# Antibody variants against a core-binding (CB) domain-containing protein

Target, a core-binding (CB) domain-containing protein: METKKEKMSWQELLIVYLEFKQLRKQTIYNYQRYIEAFTRFFNRDFTDINSINHKTVSNFRGHILEVRQCKNVTWNSYCRHFKALMGFGIEHGLVIQKKIHLIRC

Starting antibody Fv, numbered sequentially along each chain: VH: EVQLVESGGGLVQPGRSLRLSCTASGFTLDNKWMSWVRQAPGKGLEWVAEILKLGTFTHTEYAESVKGRFTISRDDSKSIVYLQMNSLRTEDTALYYCTRVEFFPPPPSDINYAGMDVWGKGTTVTVSS VL: DIQMTQSPSSVSASVGDRVTITCRASQSIDDYLNWYQQKPGKAPKLLIYAADTLQSGVPSRFSGSGSGTDFTLTISSLQPEDFASYFCQQSDDNRPTFGGGTKVEME

The predicted pose of the binder on its target:
């Protein structure tokens, strides 16, 4: 008999991060839209932040740059925001260590 | 049709309290930035407060002139934004507008710009002895 | 807080005139500048965001320019429906502030 563990979503991590930090309105809005874009790309079942890997990051990068035709500076902004969340999650024991290197800008 | 309708204005004495309500229709409040802006008779616009609610997280900001006296809040299940105004002063006399703050251009985008894209008709608050 | 100084406070103009309104910020706000139009007895309406980008449905006779601290709203050929008050607003920091407004009146 196997029971599934509760997963932490990117939205849940963001809420914890925002309660810890005092961010500018613009930055809060950027987090909202970047997590929405990431969540929509991987569909509603991609909720566990600890399941991220090189392939998921590479596929998302391709979506942003090639499908959405966004600029490299937009991808770099996505990277910085996700790295900040991942780093916070690692520091507070919410994310498996060494996952942050998977997000490359 | 997207609409904001304010209510709860009236005549009150200095030092008293009043609660304004803003009912939203045609959109959901979920993850939307909402604000209050006031306009004293014959005067310009003054931003008062703003709120974002994201799950259990609540972000609020206030104009210095009202900080400590006014509280913005919301009940997303009722689609209502509130402004609790305590310790009212004569200089708080104004037409109070509820606004929705939107960000442009829509995603995806490198840069986004906040603007108040939906306004109500306002509710009048008069603070006089 | 960032103070926004708007001039002139009023201007008398005729249909067909070119009207220019200026707005000055107390510190650089890059291009985080909005313009609003308020007709008598009505709520304000967003005209321009990002200093120079017209909101959907705004006529092309309206234009905005500037960055940093100095901004301009221009109405290239005033129409009867353009007699109104105009407000700039910075959206750079967490506490947005409005200019004092410019009333455009029929001469």
């Amino acid at each position: 008999m196997e029971t599934k563990k509760e997963k932490m979503s990117w939205q849940e991590l963001l809420i914890v991060y925002l309660e810890f930090k005092q961010l500018r309105k613009q930055t809060i809005y950027n987090y909202q839209r970047y997590i929405e874009a990431f969540t929509r790309f991987f569909n509603r079942d991609f909720t566990d932040i600890n399941s991220i890997n090189h392939k998921t990051v590479s596929n998302f990068r391709g979506h942003i740059l090639e499908v959405r035709q966004c600029k490299n500076v937009t991808w770099n902004s996505y990277c910085r925001h996700f790295k900040a969340l991942m780093g916070f999650g690692i520091e507070h024991g919410l994310v498996i260590q060494k996952k942050i290197h998977l997000i490359r800008c | 049709e997207v609409q904001l309708v304010e209510s709860g204005g009236g005549l009150v004495q200095p030092g008293r309290s009043l609660r304004l309500s803003c009912t939203a229709s045609g959109f959901t409040l979920d993850n939307k930035w909402m604000s209050w802006v006031r306009q004293a008779p014959g005067k310009g616009l003054e931003w008062v407060a703003e709120i974002l609610k994201l799950g259990t997280f609540t972000h609020t900001e206030y104009a210095e002139s009202v900080k400590g006296r006014f509280t913005i809040s919301r009940d997303d299940s009722k689609s209502i934004v509130y402004l609790q105004m305590n310790s009212l002063r004569t200089e708080d006399t104004a037409l109070y507008y509820c606004t929705r703050v939107e960000f442009f251009p829509p995603p995806p985008s490198d840069i986004n710009y906040a603007g108040m894209d939906v306004w109500g008709k306002g509710t009048t608050v008069t603070v006089s002895s | 807080d960032i103070q926004m100084t708007q001039s002139p406070s009023s201007v008398s103009a005729s249909v067909g005139d070119r009207v220019t309104i200026t707005c000055r910020a107390s510190q650089s706000i890059d291009d985080y500048l909005n313009w609003y139009q308020q007709k008598p007895g009505k709520a304000p309406k967003l005209l321009i965001y990002a200093a120079d980008t017209l909101q959907s449905g705004v006529p092309s006779r309206f234009s905005g320019s500037g960055s940093g601290t100095d901004f301009t709203l221009t109405i290239s050929s005033l129409q009867p429906e353009d007699f109104a008050s105009y407000f700039c607003q910075q959206s750079d920091d967490n506490r947005p502030t409005f200019g004092g407004g410019t009333k455009v009146e029929m001469e």

All structures and binding changes here are computed predictions, and none is confirmed by measurement.

## Heavy p.Phe57His

Heavy Phe57, in CDR-H2, rests against target Leu18 and Glu19. Would the p.Phe57His variant bind the target less well than the starting design?

Yes, it is predicted to bind less well, so Phe57 stays. His57 meets target Ile15 instead, while light Tyr32 gains contact with target Gln26 and light Asn94 bonds to the backbone of target Leu23. The smaller, more polar ring probably covers Leu18 less effectively.

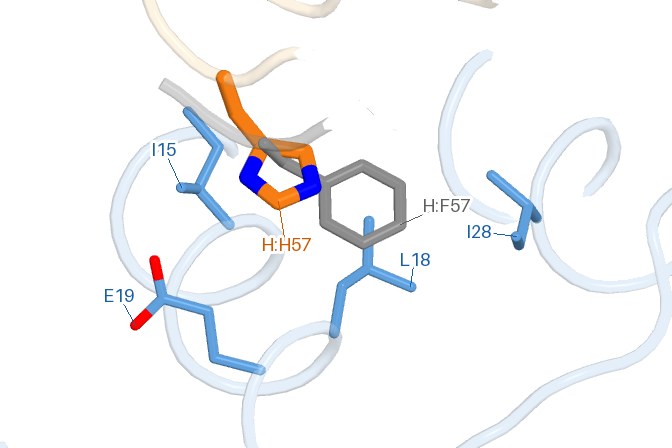
Heavy p.Phe57His, with the old side chain gray, the new one orange, and target Ile15, Leu18, Glu19 and Ile28 blue. Dashes in these pictures mark polar contacts in a single prediction; only those that persist from model to model count as bonds in the text.

## Heavy p.Phe103Trp

Heavy Phe103, in CDR-H3, lies against target Lys25 and Tyr29. Does binding get worse or better with p.Phe103Trp?

Better, the model predicts, and this variant becomes the running best. Trp103 keeps both contacts and adds target Gln26. Heavy Phe57 also reaches target Ile28, although light Asp92 loses its salt bridge to target Arg24. The larger indole ring plausibly covers more of this helical surface.

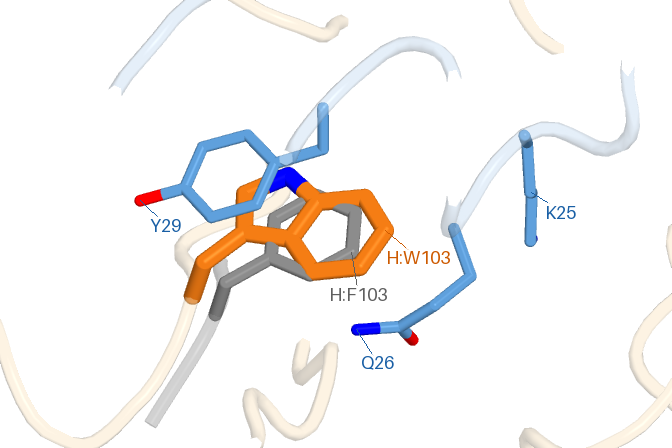
Heavy p.Phe103Trp with target Lys25, Gln26 and Tyr29.

## Heavy p.Asn112Tyr

Heavy Asn112, in CDR-H3, touches target Tyr29 and Arg33, hydrogen-bonds to Arg33 and makes a backbone hydrogen bond to Gln26. Does p.Asn112Tyr gain or lose affinity compared with the running best?

Neither; predicted affinity is conserved, and the running best stands. Tyr112 still touches Tyr29 and Arg33 but loses both hydrogen bonds, and heavy Asp110 switches its hydrogen bond from target Ser77 to Thr74. The ring's broader surface may offset the lost bonds.

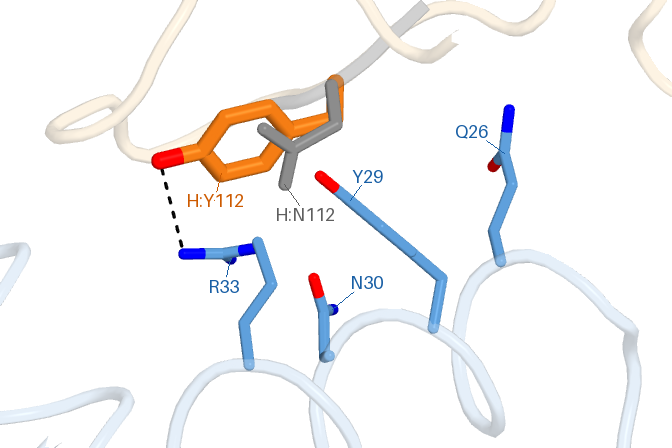
Heavy p.Asn112Tyr with target Gln26, Tyr29, Asn30 and Arg33.

## Light p.Pro96Ala

Light Pro96, in CDR-L3, only grazes target Lys25. If p.Pro96Ala were made, would binding suffer?

No, it is expected to hold steady, and the mutation is not kept. Ala96 has no lasting target contact, and heavy Asp110 loses its bond to target Ser77. The proline seems to contribute little to the interface.

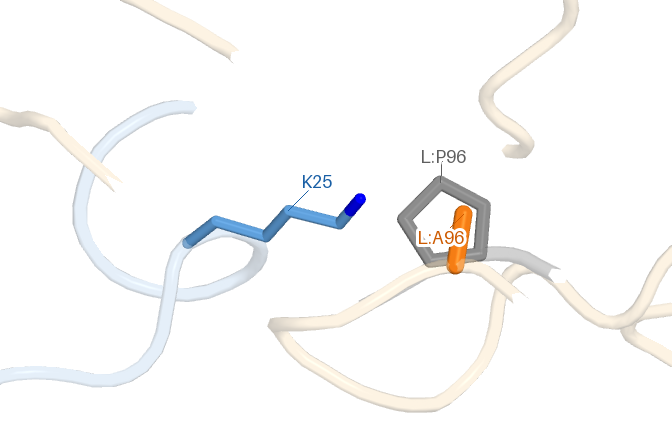
Light p.Pro96Ala with target Lys25.

## Heavy p.Glu50Thr/p.Thr56Ala

In CDR-H2, heavy Glu50 forms a salt bridge with target Lys25, and heavy Thr56 hydrogen-bonds to target Glu19. In the computational model, does p.Glu50Thr/p.Thr56Ala tighten or loosen the complex?

It loosens the modelled complex greatly, and neither mutation is kept. The variant cannot be placed reliably on the target, so its contacts are unknown. Losing the glutamate's charge, the hydroxyl at position 56, or both could be responsible; this trial cannot separate them.

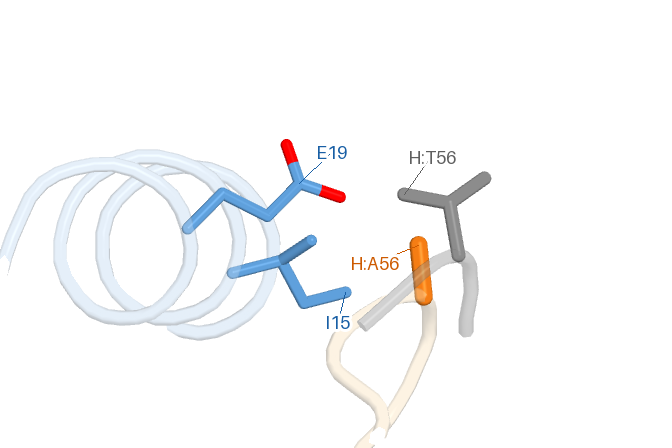
Heavy p.Thr56Ala with target Ile15 and Glu19, the variant overlaid on the earlier design's pose.

## Heavy p.Phe57Tyr

Heavy Phe57 now contacts target Leu18, Glu19 and Ile28. Would the p.Phe57Tyr variant bind less well than the running best?

No, it is predicted to bind about as well, and Phe57 stays. Tyr57 holds Leu18 and Glu19 but not Ile28, and heavy Thr56 loses its bond to Glu19. The shared six-membered ring likely preserves the main packing, with no net benefit from the hydroxyl.

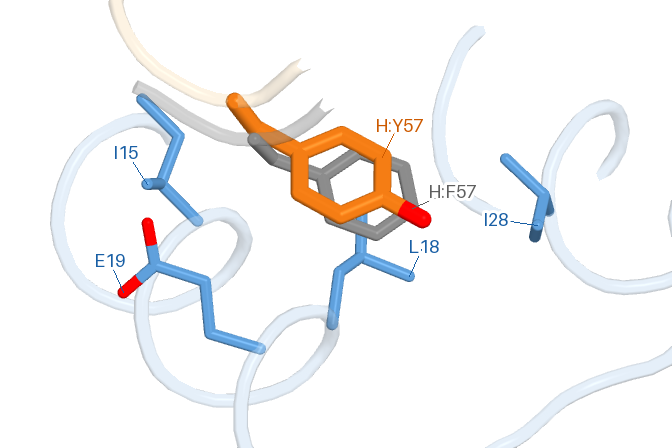
Heavy p.Phe57Tyr with target Ile15, Leu18, Glu19 and Ile28.

## Heavy p.Trp103Phe/p.Ser109Gly

In CDR-H3, heavy Trp103 covers target Lys25, Gln26 and Tyr29, while heavy Ser109 brushes target Arg33. Does binding get worse or better with p.Trp103Phe/p.Ser109Gly?

Worse, according to the prediction, so the pair is dropped. Phe103 contacts only Gln26 and Tyr29, and Gly109 skims target Arg33 and Tyr34. Heavy Phe57 loses target Ile28, and heavy Asp110 its bond to target Ser77. Since phenylalanine alone already ranks below tryptophan at 103, the smaller ring may explain the decline; the glycine's share is unknown.

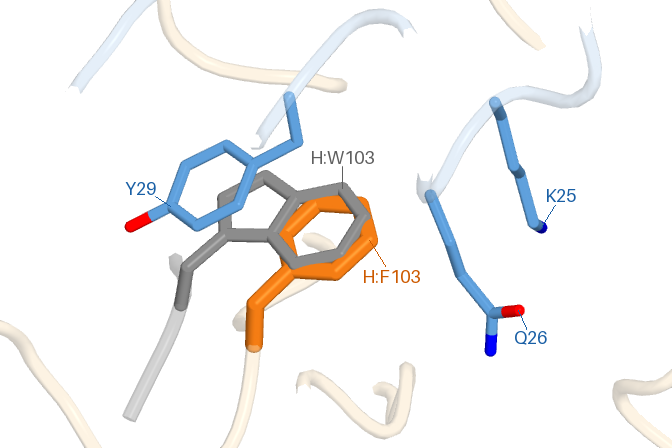
Heavy p.Trp103Phe with target Lys25, Gln26 and Tyr29.

## Heavy p.Leu54Ile

Heavy Leu54, in CDR-H2, leans on target Gln32. Does p.Leu54Ile gain or lose affinity?

Neither; computed affinity is about the same, and Leu54 stays. Ile54 also meets Gln32, suggesting that either aliphatic shape fits. Elsewhere, heavy His59 gains target Ile28, heavy Asp110 trades target Ser77 for Thr74, and heavy Asn112 loses its backbone bond to target Gln26.

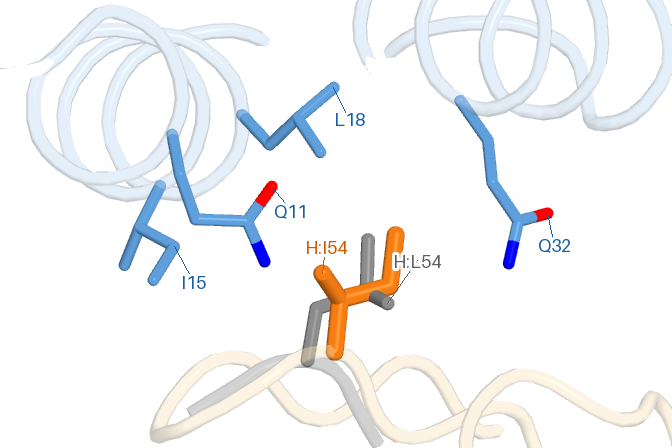
Heavy p.Leu54Ile with target Gln11, Ile15, Leu18 and Gln32.

## Heavy p.Glu50Leu

Heavy Glu50 pairs its negative charge with target Lys25. If p.Glu50Leu were made, would binding suffer?

Yes, predicted binding suffers severely, and Glu50 stays. The model finds no trustworthy arrangement of the complex. Leucine cannot form the salt bridge and probably leaves the lysine's charge poorly compensated. Losing Glu50 could therefore also account for the result of heavy p.Glu50Thr/p.Thr56Ala.

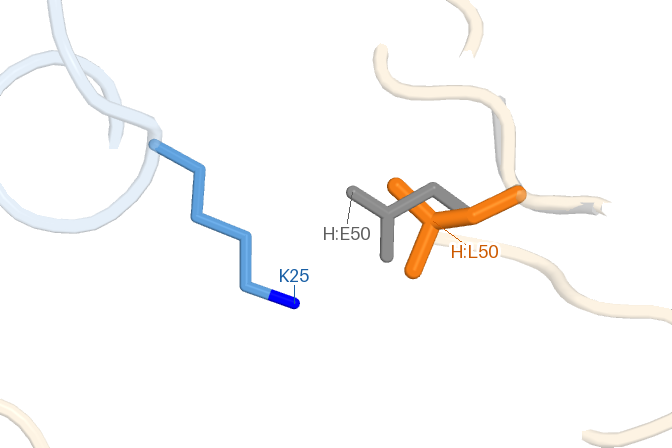
Heavy p.Glu50Leu with target Lys25, the variant overlaid on the earlier design's pose.

## Heavy p.Phe57Leu

The ring of heavy Phe57 sits against target Leu18, Glu19 and Ile28. In the model, does p.Phe57Leu tighten or loosen the complex?

It loosens the modelled complex and is not kept. Leu57 touches target Ile15 instead, and heavy Thr56 loses its bond to Glu19. New contacts from heavy Leu52, heavy Leu54 and light Tyr32 evidently do not compensate. With histidine and leucine both falling short and tyrosine tolerated, this patch appears to prefer a six-membered aromatic ring.

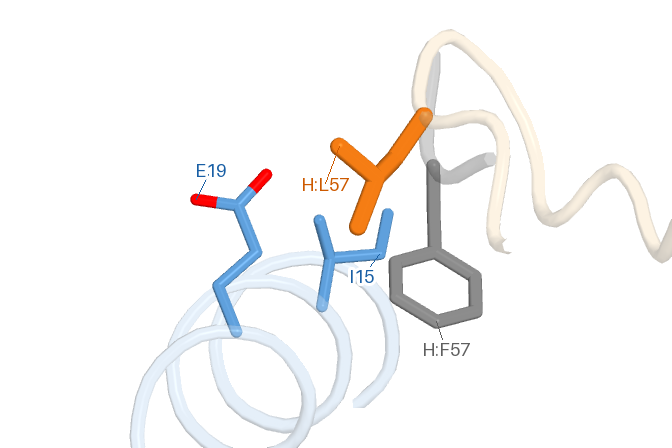
Heavy p.Phe57Leu with target Ile15 and Glu19, the old binder overlaid on the new pose.

## Light p.Asn94Asp

Light Asn94, in CDR-L3, hydrogen-bonds to the backbone of target Lys25. Would the p.Asn94Asp variant bind less well than the running best?

No, it is predicted to bind better and becomes the running best. Asp94 makes only glancing contact with target Arg24 and Lys25. Heavy Glu50, His59 and Pro108 gain packing against target Lys25, Ile28 and Ala37, respectively, while heavy-chain contacts with target Gln26 and Ser77 are lost. The contacts do not clearly explain the gain, but attraction between the new negative charge and the two basic residues is plausible.

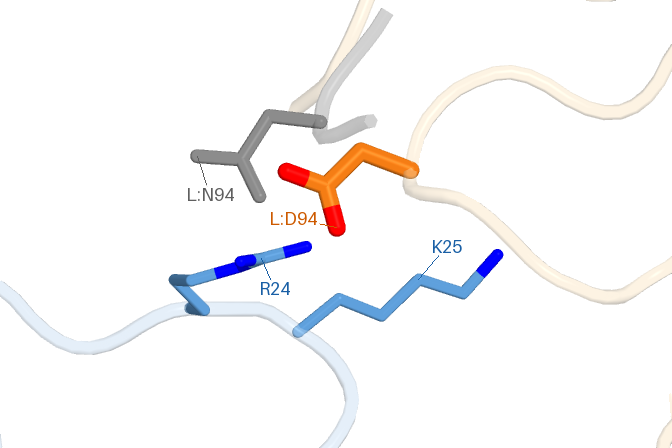
Light p.Asn94Asp with target Arg24 and Lys25.

## Heavy p.Asn112Tyr alongside light Asp94

Heavy Asn112 now touches target Tyr29 and Arg33 and hydrogen-bonds to the latter. Does binding get worse or better with p.Asn112Tyr in this setting?

Most likely neither, by the prediction, so the running best stands. Tyr112 keeps the packing and exchanges the Arg33 bond for a backbone bond to target Gln26. Heavy Trp103 regains Gln26, while heavy Pro108 and Ser109 lose backbone bonds to target Arg68 and Arg33, respectively. These changes may cancel.

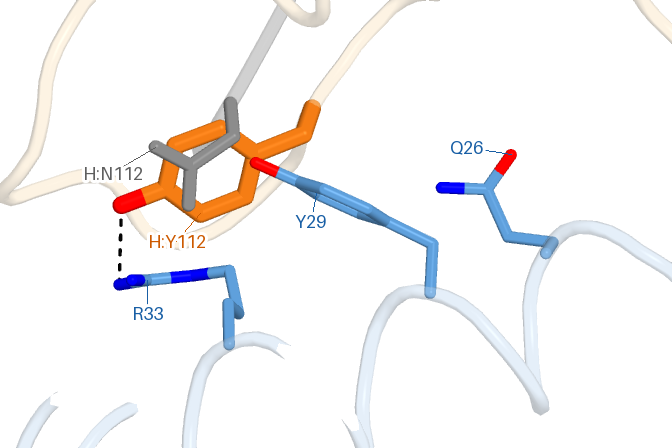
Heavy p.Asn112Tyr with target Gln26, Tyr29 and Arg33.

## Heavy p.Asn112Thr

Heavy Asn112 again starts against target Tyr29 and bonded to Arg33. Does p.Asn112Thr gain or lose affinity?

Neither; modelled affinity is conserved, and the mutation is set aside. Thr112 touches both residues without the hydrogen bond. Heavy Ser109 and Asp110 form new bonds to Arg33, which may compensate.

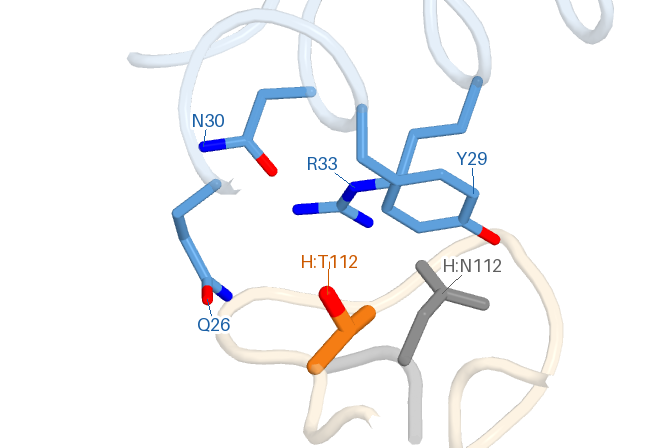
Heavy p.Asn112Thr with target Gln26, Tyr29, Asn30 and Arg33.

## Heavy p.Asn112Leu

Heavy Asn112 places a polar amide beside target Tyr29 and Arg33. If p.Asn112Leu were made, would binding suffer?

Yes, binding is expected to suffer, and leucine is not kept. Leu112 touches both residues but loses the Arg33 bond. Heavy Trp33, His59 and Pro108 lose target Tyr29, Ile28 and Ala37, respectively, though contacts with target Gln26 and Gln32 appear. Tyrosine and threonine give up the same bond harmlessly, so leucine's shape or lack of a polar group is the likelier cause.

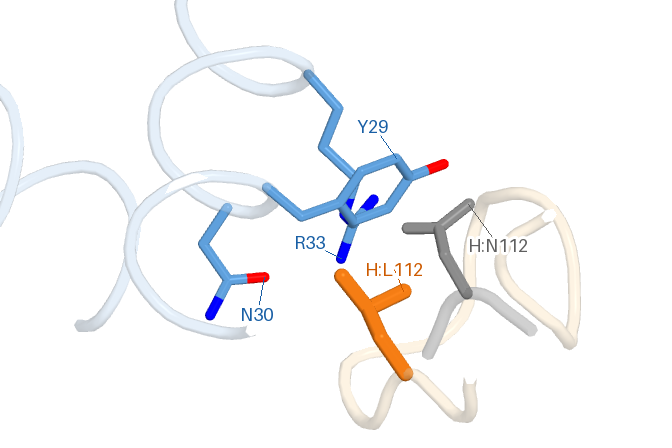
Heavy p.Asn112Leu with target Tyr29, Asn30 and Arg33.

## Heavy p.Pro108Gly/p.Asn112Tyr

In CDR-H3, heavy Pro108 contacts target Ala37, Ile64 and Arg68, with a backbone bond to Arg68. Heavy Asn112 engages target Tyr29 and Arg33. In the model, does p.Pro108Gly/p.Asn112Tyr tighten or loosen the complex?

It tightens the modelled complex, and both mutations are kept. Gly108 has no persistent target contact, while Tyr112 keeps the packing and swaps the Arg33 bond for a backbone bond to target Gln26. Heavy Asp110 gains a backbone bond to Arg33 as heavy Pro107 and Ser109 lose contacts there. Heavy Leu54 and Trp103 regain target Gln32 and Gln26, respectively. Tyrosine alone is neutral, so glycine's flexibility may help the loop settle, but without a glycine-only variant it is unclear whether both mutations are needed.

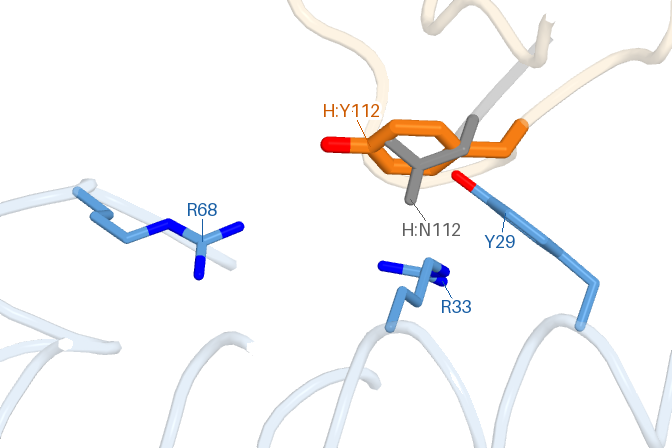
Heavy p.Asn112Tyr with target Tyr29, Arg33 and Arg68.

## The final design and what the target wants

The best design overall carries heavy p.Phe103Trp/p.Pro108Gly/p.Asn112Tyr and light p.Asn94Asp. It is predicted to bind far better than the start, with a confidently modelled interface.

Final sequence: VH: EVQLVESGGGLVQPGRSLRLSCTASGFTLDNKWMSWVRQAPGKGLEWVAEILKLGTFTHTEYAESVKGRFTISRDDSKSIVYLQMNSLRTEDTALYYCTRVEWFPPPGSDIYYAGMDVWGKGTTVTVSS VL: DIQMTQSPSSVSASVGDRVTITCRASQSIDDYLNWYQQKPGKAPKLLIYAADTLQSGVPSRFSGSGSGTDFTLTISSLQPEDFASYFCQQSDDDRPTFGGGTKVEME

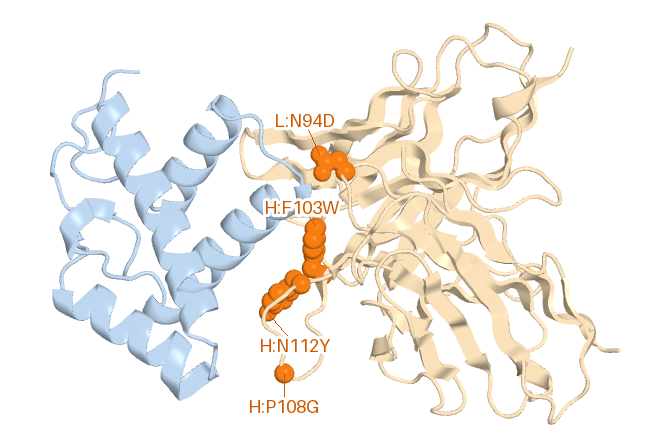
The final complex, with the target pale blue, the binder pale orange and side chains that differ from the start as orange spheres.

The predictions favor acidic residues around target Lys25: heavy Glu50 for the salt bridge, and light Asp94, which bonds to that lysine's backbone in the final model. They also favor aromatic packing, with tryptophan at heavy 103 over target Lys25, Gln26 and Tyr29, and phenylalanine or tyrosine at heavy 57 against target Leu18 and Glu19. Heavy Trp33 contacts target Lys25, Ile28, Tyr29 and Gln32, and heavy Asp110 reaches target Arg33, Cys70 and Thr74, though neither position is varied.

Beside target Tyr29 and Arg33, heavy 112 accepts asparagine, threonine or tyrosine, and tyrosine paired with heavy Gly108 ranks best. Isoleucine at heavy 54 and alanine at light 96 make little predicted difference. The predictions argue against histidine or leucine at heavy 57, phenylalanine at heavy 103, leucine at heavy 112 and, above all, removing the charge at heavy 50.